# Design review of an antibody Fv against YhbY

The binder covered a largely basic surface of YhbY, an RNA-binding ribosome assembly protein from Gammaproteobacteria. The site ran from an arginine-rich helix near the N terminus, through a histidine-bearing loop, across several strands with exposed isoleucines, and took in parts of a central helix and the C-terminal helix. All structures and effects here were computed rather than measured, each effect reflecting how a model rated the predicted interface.

Target sequence: MSLQARERRNLRRVGHHLDPVVTIGDGGVSDGVIAETNRALKDHELIKVRLPAVEREDRRALADALCAACRAELVQSIGRIVLIYRAAAEPDPNKSNVLRHQLAR

Starting Fv: VH: EVQLVESGPGLVQPSQSLSITCTVSGFSLEDFSVHWVRQSPGKGLEWLGVIWNDGYTDYNAAFISRLSITKDNSKSQVFFKMNSLQPNDTAVYYCDRGVQGGYPEDYWGQGTLVTVSA VL: DVLMTQSPLSLPVSLGDQASISCRSSQTLTLSPEFQFLEWYLQKPGQSPKLLIYKISNRLYGVPDRFSGSGSGTDFTLKISRVEAEDLGVYYCFQDLTEPYTFGGGTKLEIK

Here is the predicted structure of the unmutated complex.
């Protein structure tokens, strides 16, 4: 399911100050990275992932591969960092970055 | 190595349009956003808007009817255009690559003074 | 719009003094430990603003440890433990929780 422009804008705002919690190393989108990313998405729904220092096209390929493997949407690319999103069916208000940001409105 | 430089007209007549170019170096506009801020004696520092790396823009609602921010990634240039200037738009205008999570670094241009004659 | 109110507007000091600058916001800027939307800038004469502190208390690289930020909710403080000549200028607080992002009116730190 693709993100609409309004949803993407809101997620960019929520994610702006988040620090990366997953790093893709020289091994690329390994089973370990996928497992770590799935756990982080389940807990937080919206996360930043740090990519390796490779060419822009290769960085995009890694991001697309990770998003495909984790069934996540790519919200934004910022240098070597990508902001990715996967909604939880029942998000935990103590862990979800989206819920914690919205509750303090 | 990261640098932003504003280039603008200096003097503008009332009701005319303002165009400022922000030329960046040391980073790609495809990778980072650029914000616009002005500083005037009457209003102090005011955030005007942002162009995100994907080209989407957000504007301060007070300016949205007369402000347009665009860019050319291949020229490393961001273009700021504001219509219908009045004397109280006299300010120093800045472009800025602001801090965000994962990149705790802040870079401002030197600013360009724009005077709107009374 | 979120109103950012600074005090004092002018703070005359002697070199070596401690300085304390207050910022109050019209709504809370702290949502949780991970979401803290308060920054401090210094603008020296003739220069553009420079970020000193983000997320209330985190100093940028190169900012001396004599600068410390604190606060929560709507009340925030920047302290300078021993003012040096290079610290003189105008200090601004800034929020980026809600668009339009807004600055305080400034506090001028100057020699008595």
């Amino acid at each position: 399911m693709s993100l609409q422009a309004r949803e993407r804008r809101n997620l960019r705002r929520v994610g702006h100050h988040l620090d990366p919690v997953v790093t893709i190393g020289d091994g690329g989108v390994s089973d370990g990275v996928i497992a770590e990313t799935n756990r982080a998405l389940k807990d937080h729904e919206l996360i930043k992932v740090r990519l390796p220092a490779v060419e822009r096209e290769d960085r995009r390929a890694l991001a697309d591969a990770l998003c495909a493997a984790c069934r996540a949407e790519l919200v934004q690319s910022i240098g070597r960092i990508v902001l990715i999103y996967r909604a939880a069916a029942e998000p935990d208000p103590n862990k979800s970055n989206v819920l914690r940001h919205q509750l303090a409105r | 190595e990261v640098q932003l430089v504003e280039s603008g007209p200096g003097l503008v007549q009332p009701s005319q349009s303002l165009s400022i170019t922000c030329t960046v170096s040391g980073f790609s506009l495809e990778d980072f956003s650029v914000h616009w801020v002005r500083q005037s004696p009457g209003k102090g520092l005011e955030w005007l808007g942002v162009i995100w790396n994907d080209g989407y823009t957000d504007y301060n609602a007070a300016f949205i009817s007369r402000l347009s921010i665009t860019k050319d990634n291949s020229k490393s240039q961001v273009f700021f255009k504001m219509n219908s200037l009045q004397p109280n738009d006299t300010a120093v205008y800045y472009c800025d690559r602001g801090v965000q999570g994962g990149y705790p670094e802040d870079y401002w241009g030197q600013g360009t003074l724009v005077t709107v004659s009374a | 719009d979120v109103l950012m109110t600074q005090s004092p507007l002018s703070l005359p000091v002697s070199l070596g003094d401690q300085a304390s600058i207050s910022c109050r916001s019209s709504q809370t800027l702290t949502l949780s430990p991970e979401f803290q939307f308060l920054e401090w800038y210094l603008q020296k004469p003739g220069q553009s603003p420079k970020l000193l502190i983000y997320k209330i208390s985190n100093r940028l690289y190169g900012v001396p440890d004599r600068f410390s930020g604190s606060g929560s909710g709507t009340d925030f403080t920047l302290k300078i433990s021993r003012v040096e000549a290079e610290d003189l200028g105008v200090y601004y607080c800034f929020q980026d929780l809600t668009e339009p992002y807004t600055f305080g009116g400034g506090t001028k730190l100057e020699i008595k």

Numbering is sequential along each chain and follows no antibody scheme. Binder residues are marked heavy or light, and all others belong to the target. Each variant was compared with the parent sequence, meaning the best design at that point.

1. Heavy Asn53Ser changed a residue hydrogen bonded to the Ser77 backbone, and heavy Gln100Met one that lay against His16 and Ile78. The predicted effect was strongly negative, and the parent sequence stayed. The model could not place this variant reliably, so no contacts explain the loss or assign it to either change.

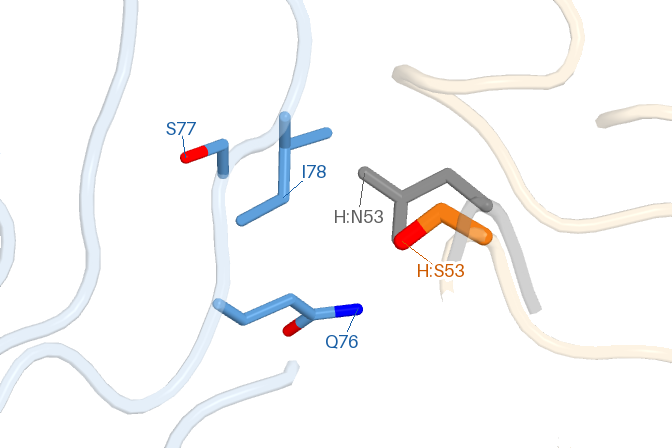
Heavy Asn53Ser, laid onto the parent's pose, with the old side chain gray, the new one orange and target Gln76, Ser77 and Ile78 blue. Here and below, any dashes link polar atoms that lie close in one sampled model; a bond that most other predictions lack is treated as absent in the text.

2. Light Asp96Ser shortened a CDR-L3 residue that both hydrogen bonded to His17 and packed against it. The change was predicted to be harmful and was dropped. Serine kept the hydrogen bond but lost the packing, and light Leu31 came away from His101. The larger size or the charge of aspartate probably suited this histidine better.

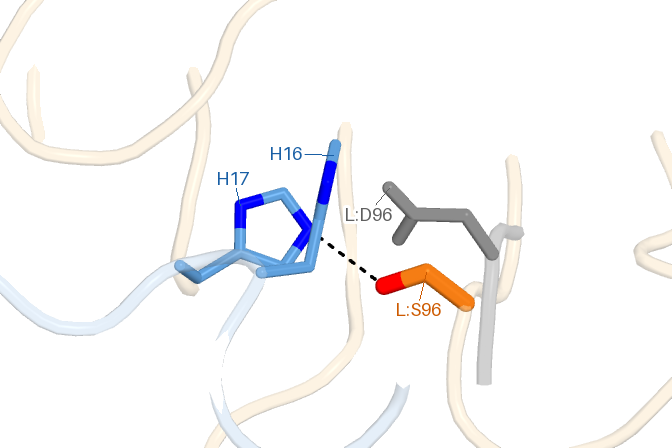
Light Asp96Ser with target His16 and His17.

3. Light Phe37Thr replaced a CDR-L1 ring that rested on His17. It was predicted to be harmless but brought no gain, so it was not kept. Threonine still met His17, and light Glu34 picked up contact with Leu18, suggesting that this position did not need an aromatic ring.

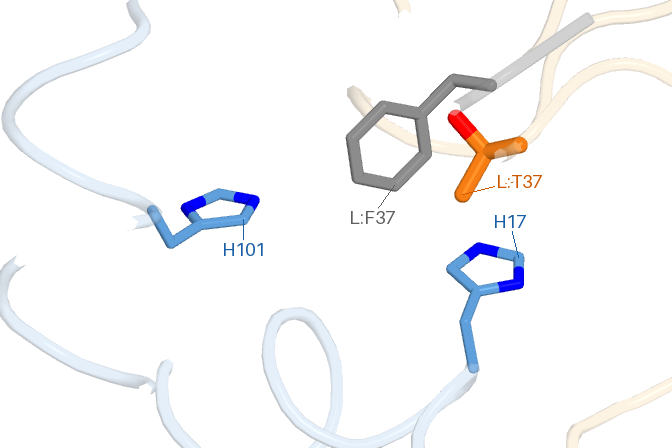
Light Phe37Thr with target His17 and His101.

4. Heavy Gln100Ser trimmed the CDR-H3 residue lying on His16 and Ile78, while light Ser32Gly removed a side chain that grazed Arg100. The predicted effect was neutral, and the parent sequence stood. Heavy Ser100 only brushed His16, Lys48 and Ile78, and light Gly32 had no lasting contact. Apparently neither original side chain had contributed much.

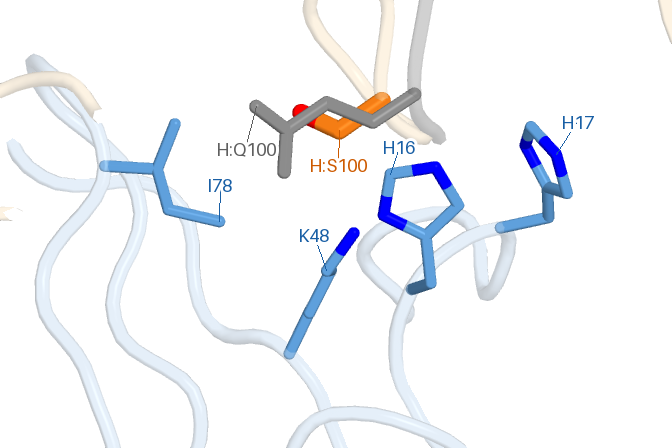
Heavy Gln100Ser with target His16, His17, Lys48 and Ile78.

5. Heavy Asp54Leu altered a residue at the edge of Arg12, and light Glu99Phe one with no consistent target contact. By the model, this variant was much less likely to bind, and it was discarded. No dependable pose emerged. Trading acids for hydrophobic groups may have weakened attraction to the basic surface, but the sparse original contacts do not explain so large a loss.

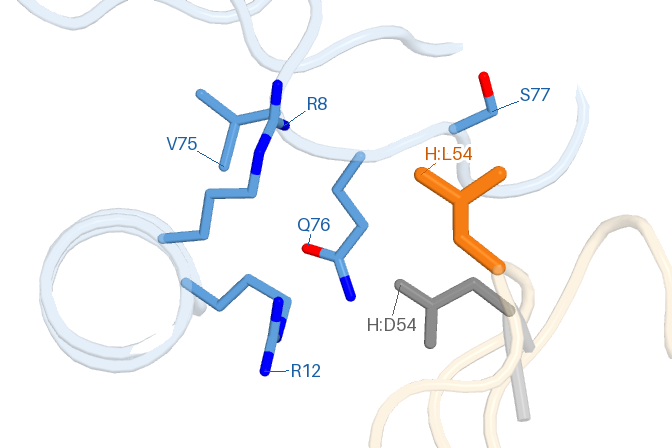
Heavy Asp54Leu with target Arg8, Arg12, Val75, Gln76 and Ser77.

6. Heavy Gln100Tyr put an aromatic ring where glutamine had touched His16 and Ile78. The predicted effect was positive, and the variant became the parent sequence. Tyrosine kept those contacts, extended to Lys48, Gln76 and Ile81, and hydrogen bonded to Gln76, although heavy Tyr103 gave up Ile78. The ring probably filled a partly hydrophobic patch that glutamine had left open, with its hydroxyl suiting the polar rim.

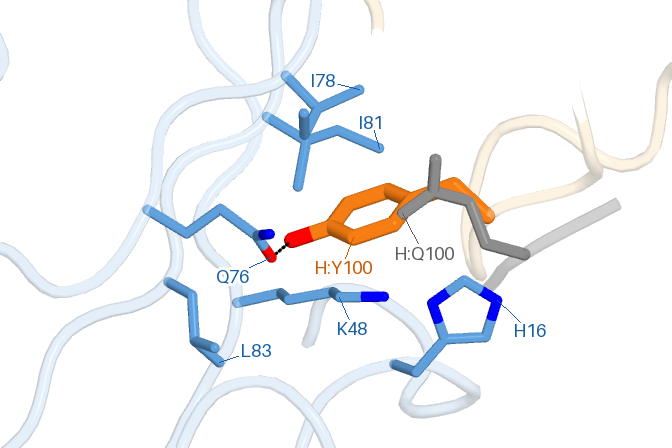
Heavy Gln100Tyr with target His16, Lys48, Gln76, Ile78, Ile81 and Leu83.

7. Heavy Asn53Gly removed a side chain that bonded to the Ser77 backbone and touched Ile78. Heavy Tyr103Asp replaced a residue that covered Gly79 and Ile81 and bonded to the Arg80 backbone. Together they were predicted to be very harmful, and neither was kept. The binder's placement became uncertain. Lost aromatic packing or a looser CDR-H2 could have been responsible.

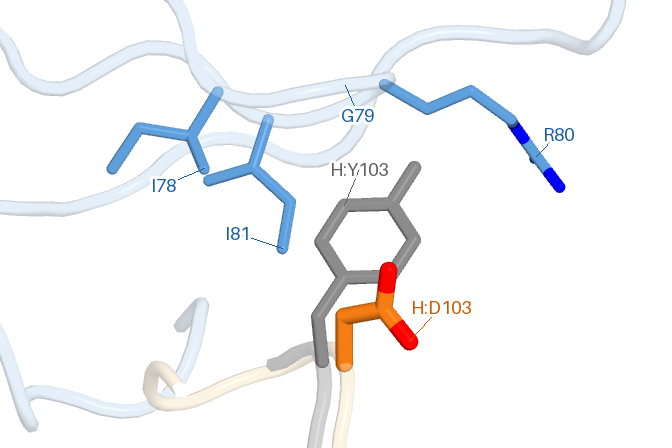
Heavy Tyr103Asp with target Ile78, Gly79, Arg80 and Ile81.

8. Light Leu31Thr and light Ser32Asp changed CDR-L1 beside the target's C-terminal helix, where leucine had rested on His101 and serine had skimmed Arg100. The model judged this variant more likely to bind, and both changes were carried forward. Light Asp32 packed against Arg100 and formed a salt bridge with it, light Thr31 lightly touched Leu103 and Ala104, and heavy Tyr56 gained contact with Arg12. The new charge pair is a plausible cause, though neither change was tested alone.

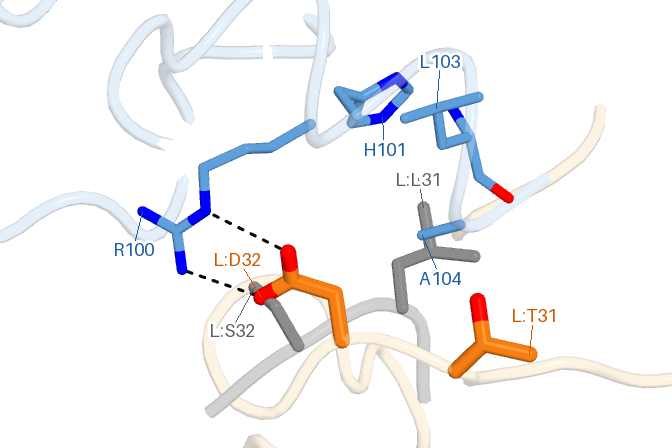
Light Leu31Thr and Ser32Asp with target Arg100, His101, Leu103 and Ala104.

9. Heavy Ser28Asp, heavy Asn53Ser and light Tyr101Arg came together. The serine had hydrogen bonded to Arg56, the asparagine had engaged the Ser77 backbone and Ile78, and the tyrosine had just reached Arg13. The set was predicted to be helpful and entered the parent sequence. Heavy Asp28 formed a salt bridge with Arg56, heavy Ser53 kept the Ser77 bond, and light Arg101 made no stable contact. The heavy Gly102 backbone also bonded to Arg50, while light Phe37 left His101. Charge pairing may again have helped, but the credit cannot be divided. Since heavy Ser53 was tolerated here, the loss in variant 1 perhaps came from the methionine or the combination.

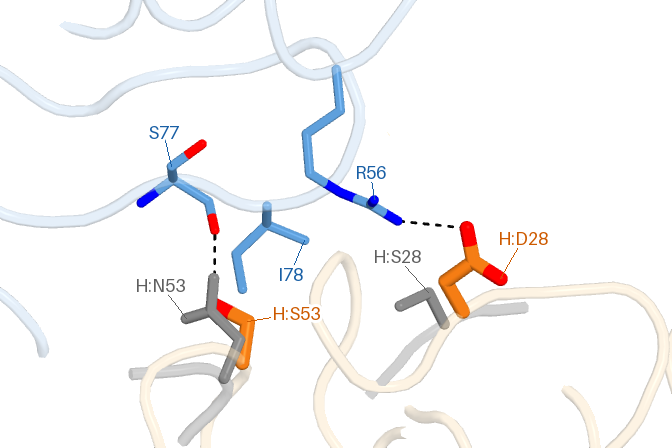
Heavy Asn53Ser and Ser28Asp with target Arg56, Ser77 and Ile78.

10. Heavy Ser53Leu, Asp58Tyr and Tyr103Lys replaced, respectively, the partner of the Ser77 backbone, an acid touching Arg9 and paired with Arg12, and the ring spanning Gly79 to Ile81. The predicted effect was sharply negative, and the variant was set aside. With no trustworthy pose, the cause stayed open, although removing an acid and adding a lysine would be expected to suit a basic surface poorly.

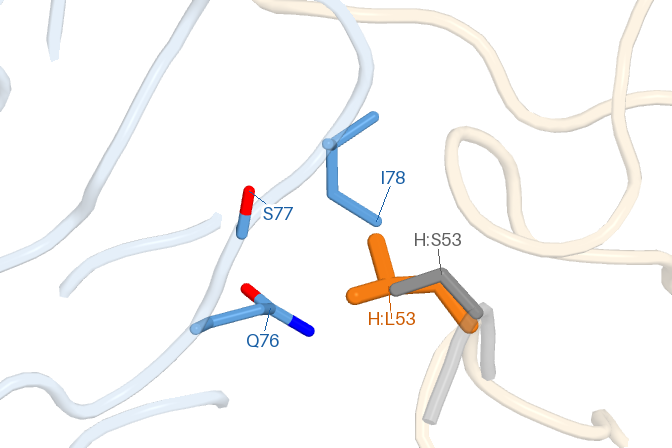
Heavy Ser53Leu, laid onto the parent's pose, with target Gln76, Ser77 and Ile78.

11. Heavy Tyr100Arg exchanged the ring seated among His16, Lys48, Gln76, Ile78 and Ile81, and light Phe37Ser the ring on His17. The model found binding far less likely, so the parent sequence remained. The Fv took a different pose, with heavy Arg100 against His17 and light Ser37 lacking a steady partner. Arginine may have been unwelcome beside Lys48, though the light change could also have contributed.

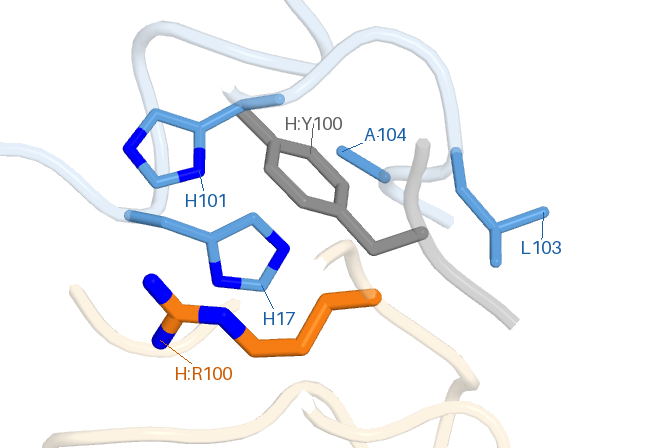
Heavy Tyr100Arg, with the parent laid onto the new pose, and target His17, His101, Leu103 and Ala104.

12. Light Asp32Ser and light Asp96Ser removed the acids that engaged Arg100 and His17, respectively. The pair was predicted to be harmful and was not retained. Light Ser32 only grazed Arg100, and light Ser96 kept just its hydrogen bond. Gains elsewhere, including a salt bridge from light Glu34 to Arg100, evidently did not compensate. Light Asp96Ser had been unfavorable alone, so the cost of the other change is unclear.

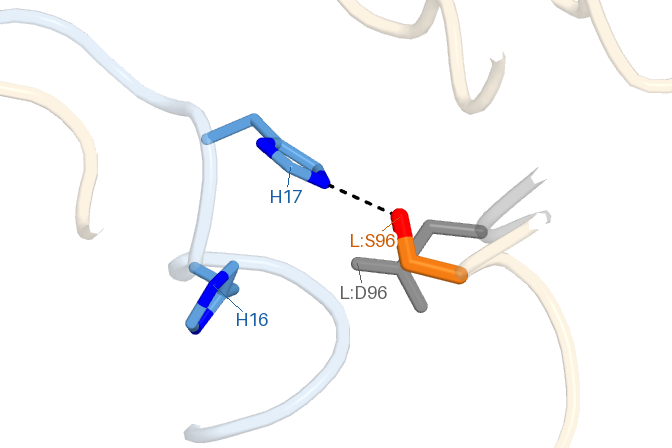
Light Asp96Ser with target His16 and His17.

13. Heavy Tyr56Asn changed a residue in faint contact with Arg12, alongside heavy Tyr100Arg in the patch between His16 and Ile81. A large negative effect was predicted, and both were dropped. The model settled on no reliable arrangement. The arginine shared with variant 11 is the likelier culprit, although it was never isolated.

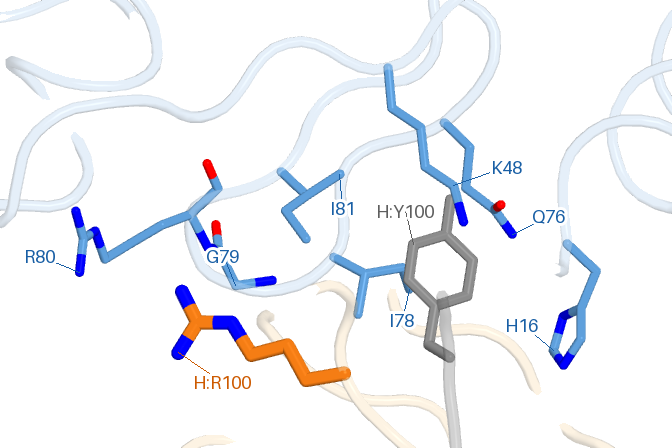
Heavy Tyr100Arg, laid onto the parent's pose, with target residues including His16, Lys48, Gln76 and Ile78.

14. Heavy Tyr56Asp and light Phe37Val replaced a ring that brushed Arg12 and another that lay on His17. By the model, the variant was more likely to bind, and it became the parent sequence. Heavy Asp56 formed a salt bridge with Arg12, light Val37 stayed against His17, and light Thr30 reached Ala104. Similarly shaped threonine had been neutral at light position 37, which points to the salt bridge without proving it.

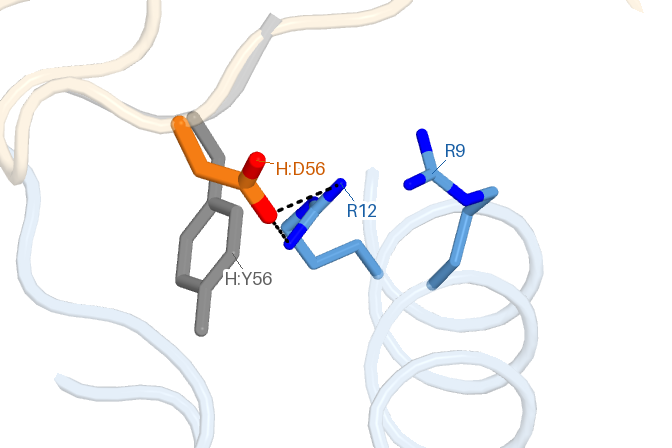
Heavy Tyr56Asp with target Arg9 and Arg12.

15. Heavy Tyr100Asn shrank the residue bonded to Gln76, and light Phe35Tyr added a hydroxyl to a ring nestled among Leu18, Asn97, Arg100, His101 and Ala104. These changes were predicted to be very harmful and were rejected. Heavy Asn100 hydrogen bonded to His16 and Lys48 but no longer reached Gln76 or Ile81. Light Tyr35 shifted toward Val14, His17 and the Arg13 backbone, keeping only His101 of its former neighbors. Either loss of packing could account for the result.

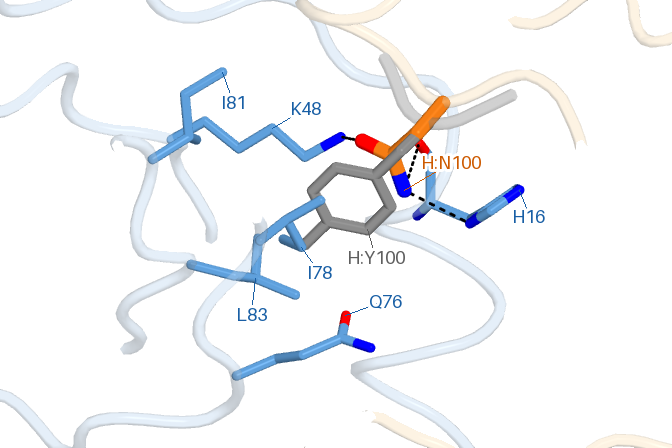
Heavy Tyr100Asn with target His16, Lys48, Gln76, Ile78, Ile81 and Leu83.

16. Heavy Gly101Ile added a side chain where the backbone had bonded to Lys48 and the His16 backbone, and light Leu97Ala shortened a residue touching Ala104. Binding became much less likely in the model, and the parent sequence was kept. Heavy Ile101 lay against Pro20 and Lys48 without those bonds, and heavy Gly102 lost its bond to Arg50. The light Ala97 backbone bonded to Arg13. The branched isoleucine probably kept CDR-H3 from lying close, though it was not tested separately.

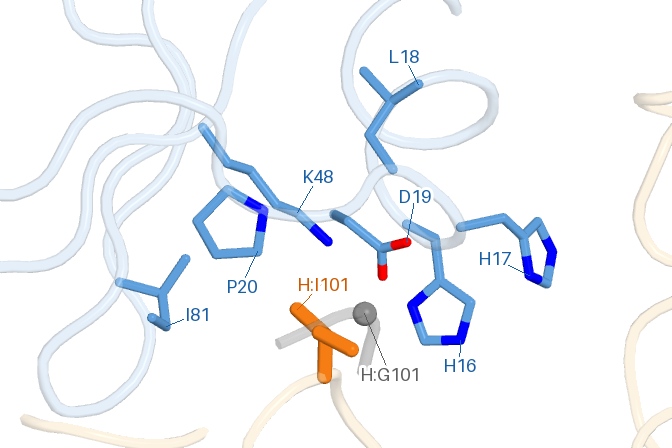
Heavy Gly101Ile with target His16 through Pro20, Lys48 and Ile81.

17. Heavy Val99Ile enlarged a residue whose backbone bonded to His16, and heavy Tyr100Asp replaced the ring packed between His16, Lys48, Gln76 and the isoleucines. The predicted effect was strongly negative, and neither change went forward. Heavy Ile99 kept the backbone bond. Heavy Asp100 gained a salt bridge with Lys48 but lost Gln76 and Ile81, and heavy Trp52 left His16. Here a charge pair seemingly could not replace aromatic bulk.

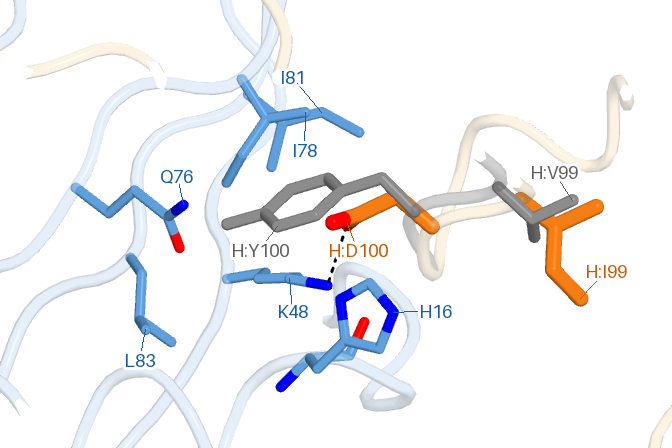
Heavy Tyr100Asp and Val99Ile with target His16, Lys48, Gln76, Ile78, Ile81 and Leu83.

18. Heavy Trp52Thr removed an indole lying on Arg12 and His16, and light Thr30Val altered a residue against Ala104. The combination was predicted to be harmful, leaving the parent sequence unchanged. Heavy Thr52 touched only Arg12, light Val30 had no persistent contact, and heavy Asp58 lost its salt bridges with Arg9 and Arg12. Tryptophan may have both covered the helix and positioned the nearby acid, although the two changes were not separated.

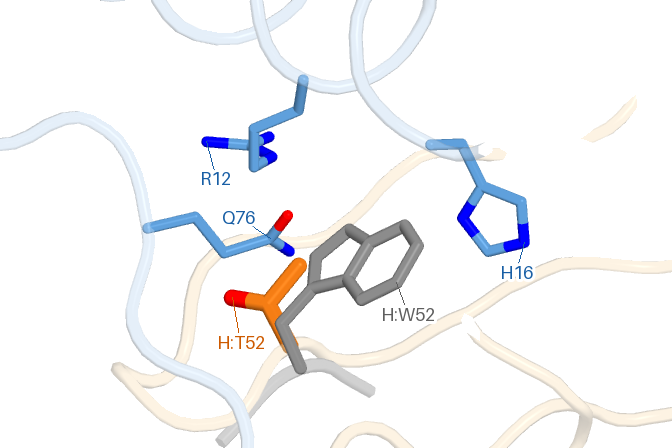
Heavy Trp52Thr with target Arg12, His16 and Gln76.

The best design was variant 14, which the model rated far more likely to bind than the starting Fv, with a confidently predicted interface. It carried heavy Ser28Asp, Asn53Ser, Tyr56Asp and Gln100Tyr, and light Leu31Thr, Ser32Asp, Phe37Val and Tyr101Arg.

Final Fv: VH: EVQLVESGPGLVQPSQSLSITCTVSGFDLEDFSVHWVRQSPGKGLEWLGVIWSDGDTDYNAAFISRLSITKDNSKSQVFFKMNSLQPNDTAVYYCDRGVYGGYPEDYWGQGTLVTVSA VL: DVLMTQSPLSLPVSLGDQASISCRSSQTLTTDPEFQVLEWYLQKPGQSPKLLIYKISNRLYGVPDRFSGSGSGTDFTLKISRVEAEDLGVYYCFQDLTEPRTFGGGTKLEIK

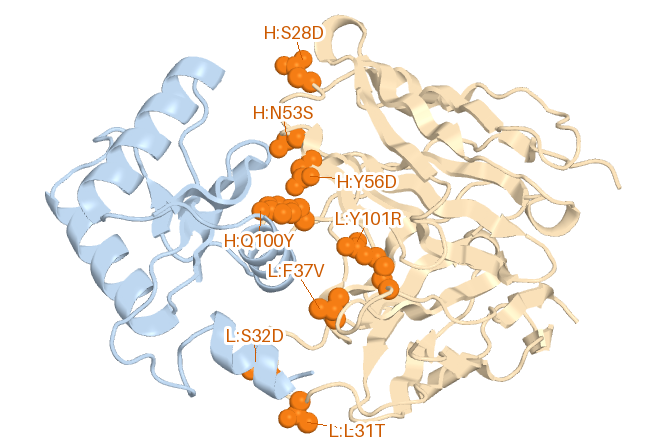
The whole final complex, with the target pale blue, the binder pale orange and side chains that differ from the start as orange spheres.

The predictions favored an aromatic center surrounded by acids. Tyrosine at heavy position 100, reaching from His16 to Gln76 and Ile81, was the only change shown to be helpful on its own. Combined changes also supported keeping heavy Gly101 for close backbone bonding, heavy Tyr103 over Gly79 and Ile81, heavy Trp52 on Arg12 and His16, and light Phe35 between Leu18 and the C-terminal helix.

Around that center, the favored designs set carboxylates against arginines: heavy Asp28, Glu30 and Asp31 at the Arg56 and Arg59 patch, heavy Asp56 and Asp58 at the Arg9 and Arg12 patch, light Asp32 at Arg100, and light Glu99 at Arg13. His17 was predicted to prefer aspartate to serine at light position 96, whereas a small branched residue sufficed at light position 37. Either serine or asparagine at heavy position 53 could bond to the Ser77 backbone.

The predictions argued against stripping away these acids or central rings, adding bulk at heavy position 101, and placing charged residues at heavy positions 100 or 103. Acids appeared most useful where a weakly engaged side chain already faced an arginine.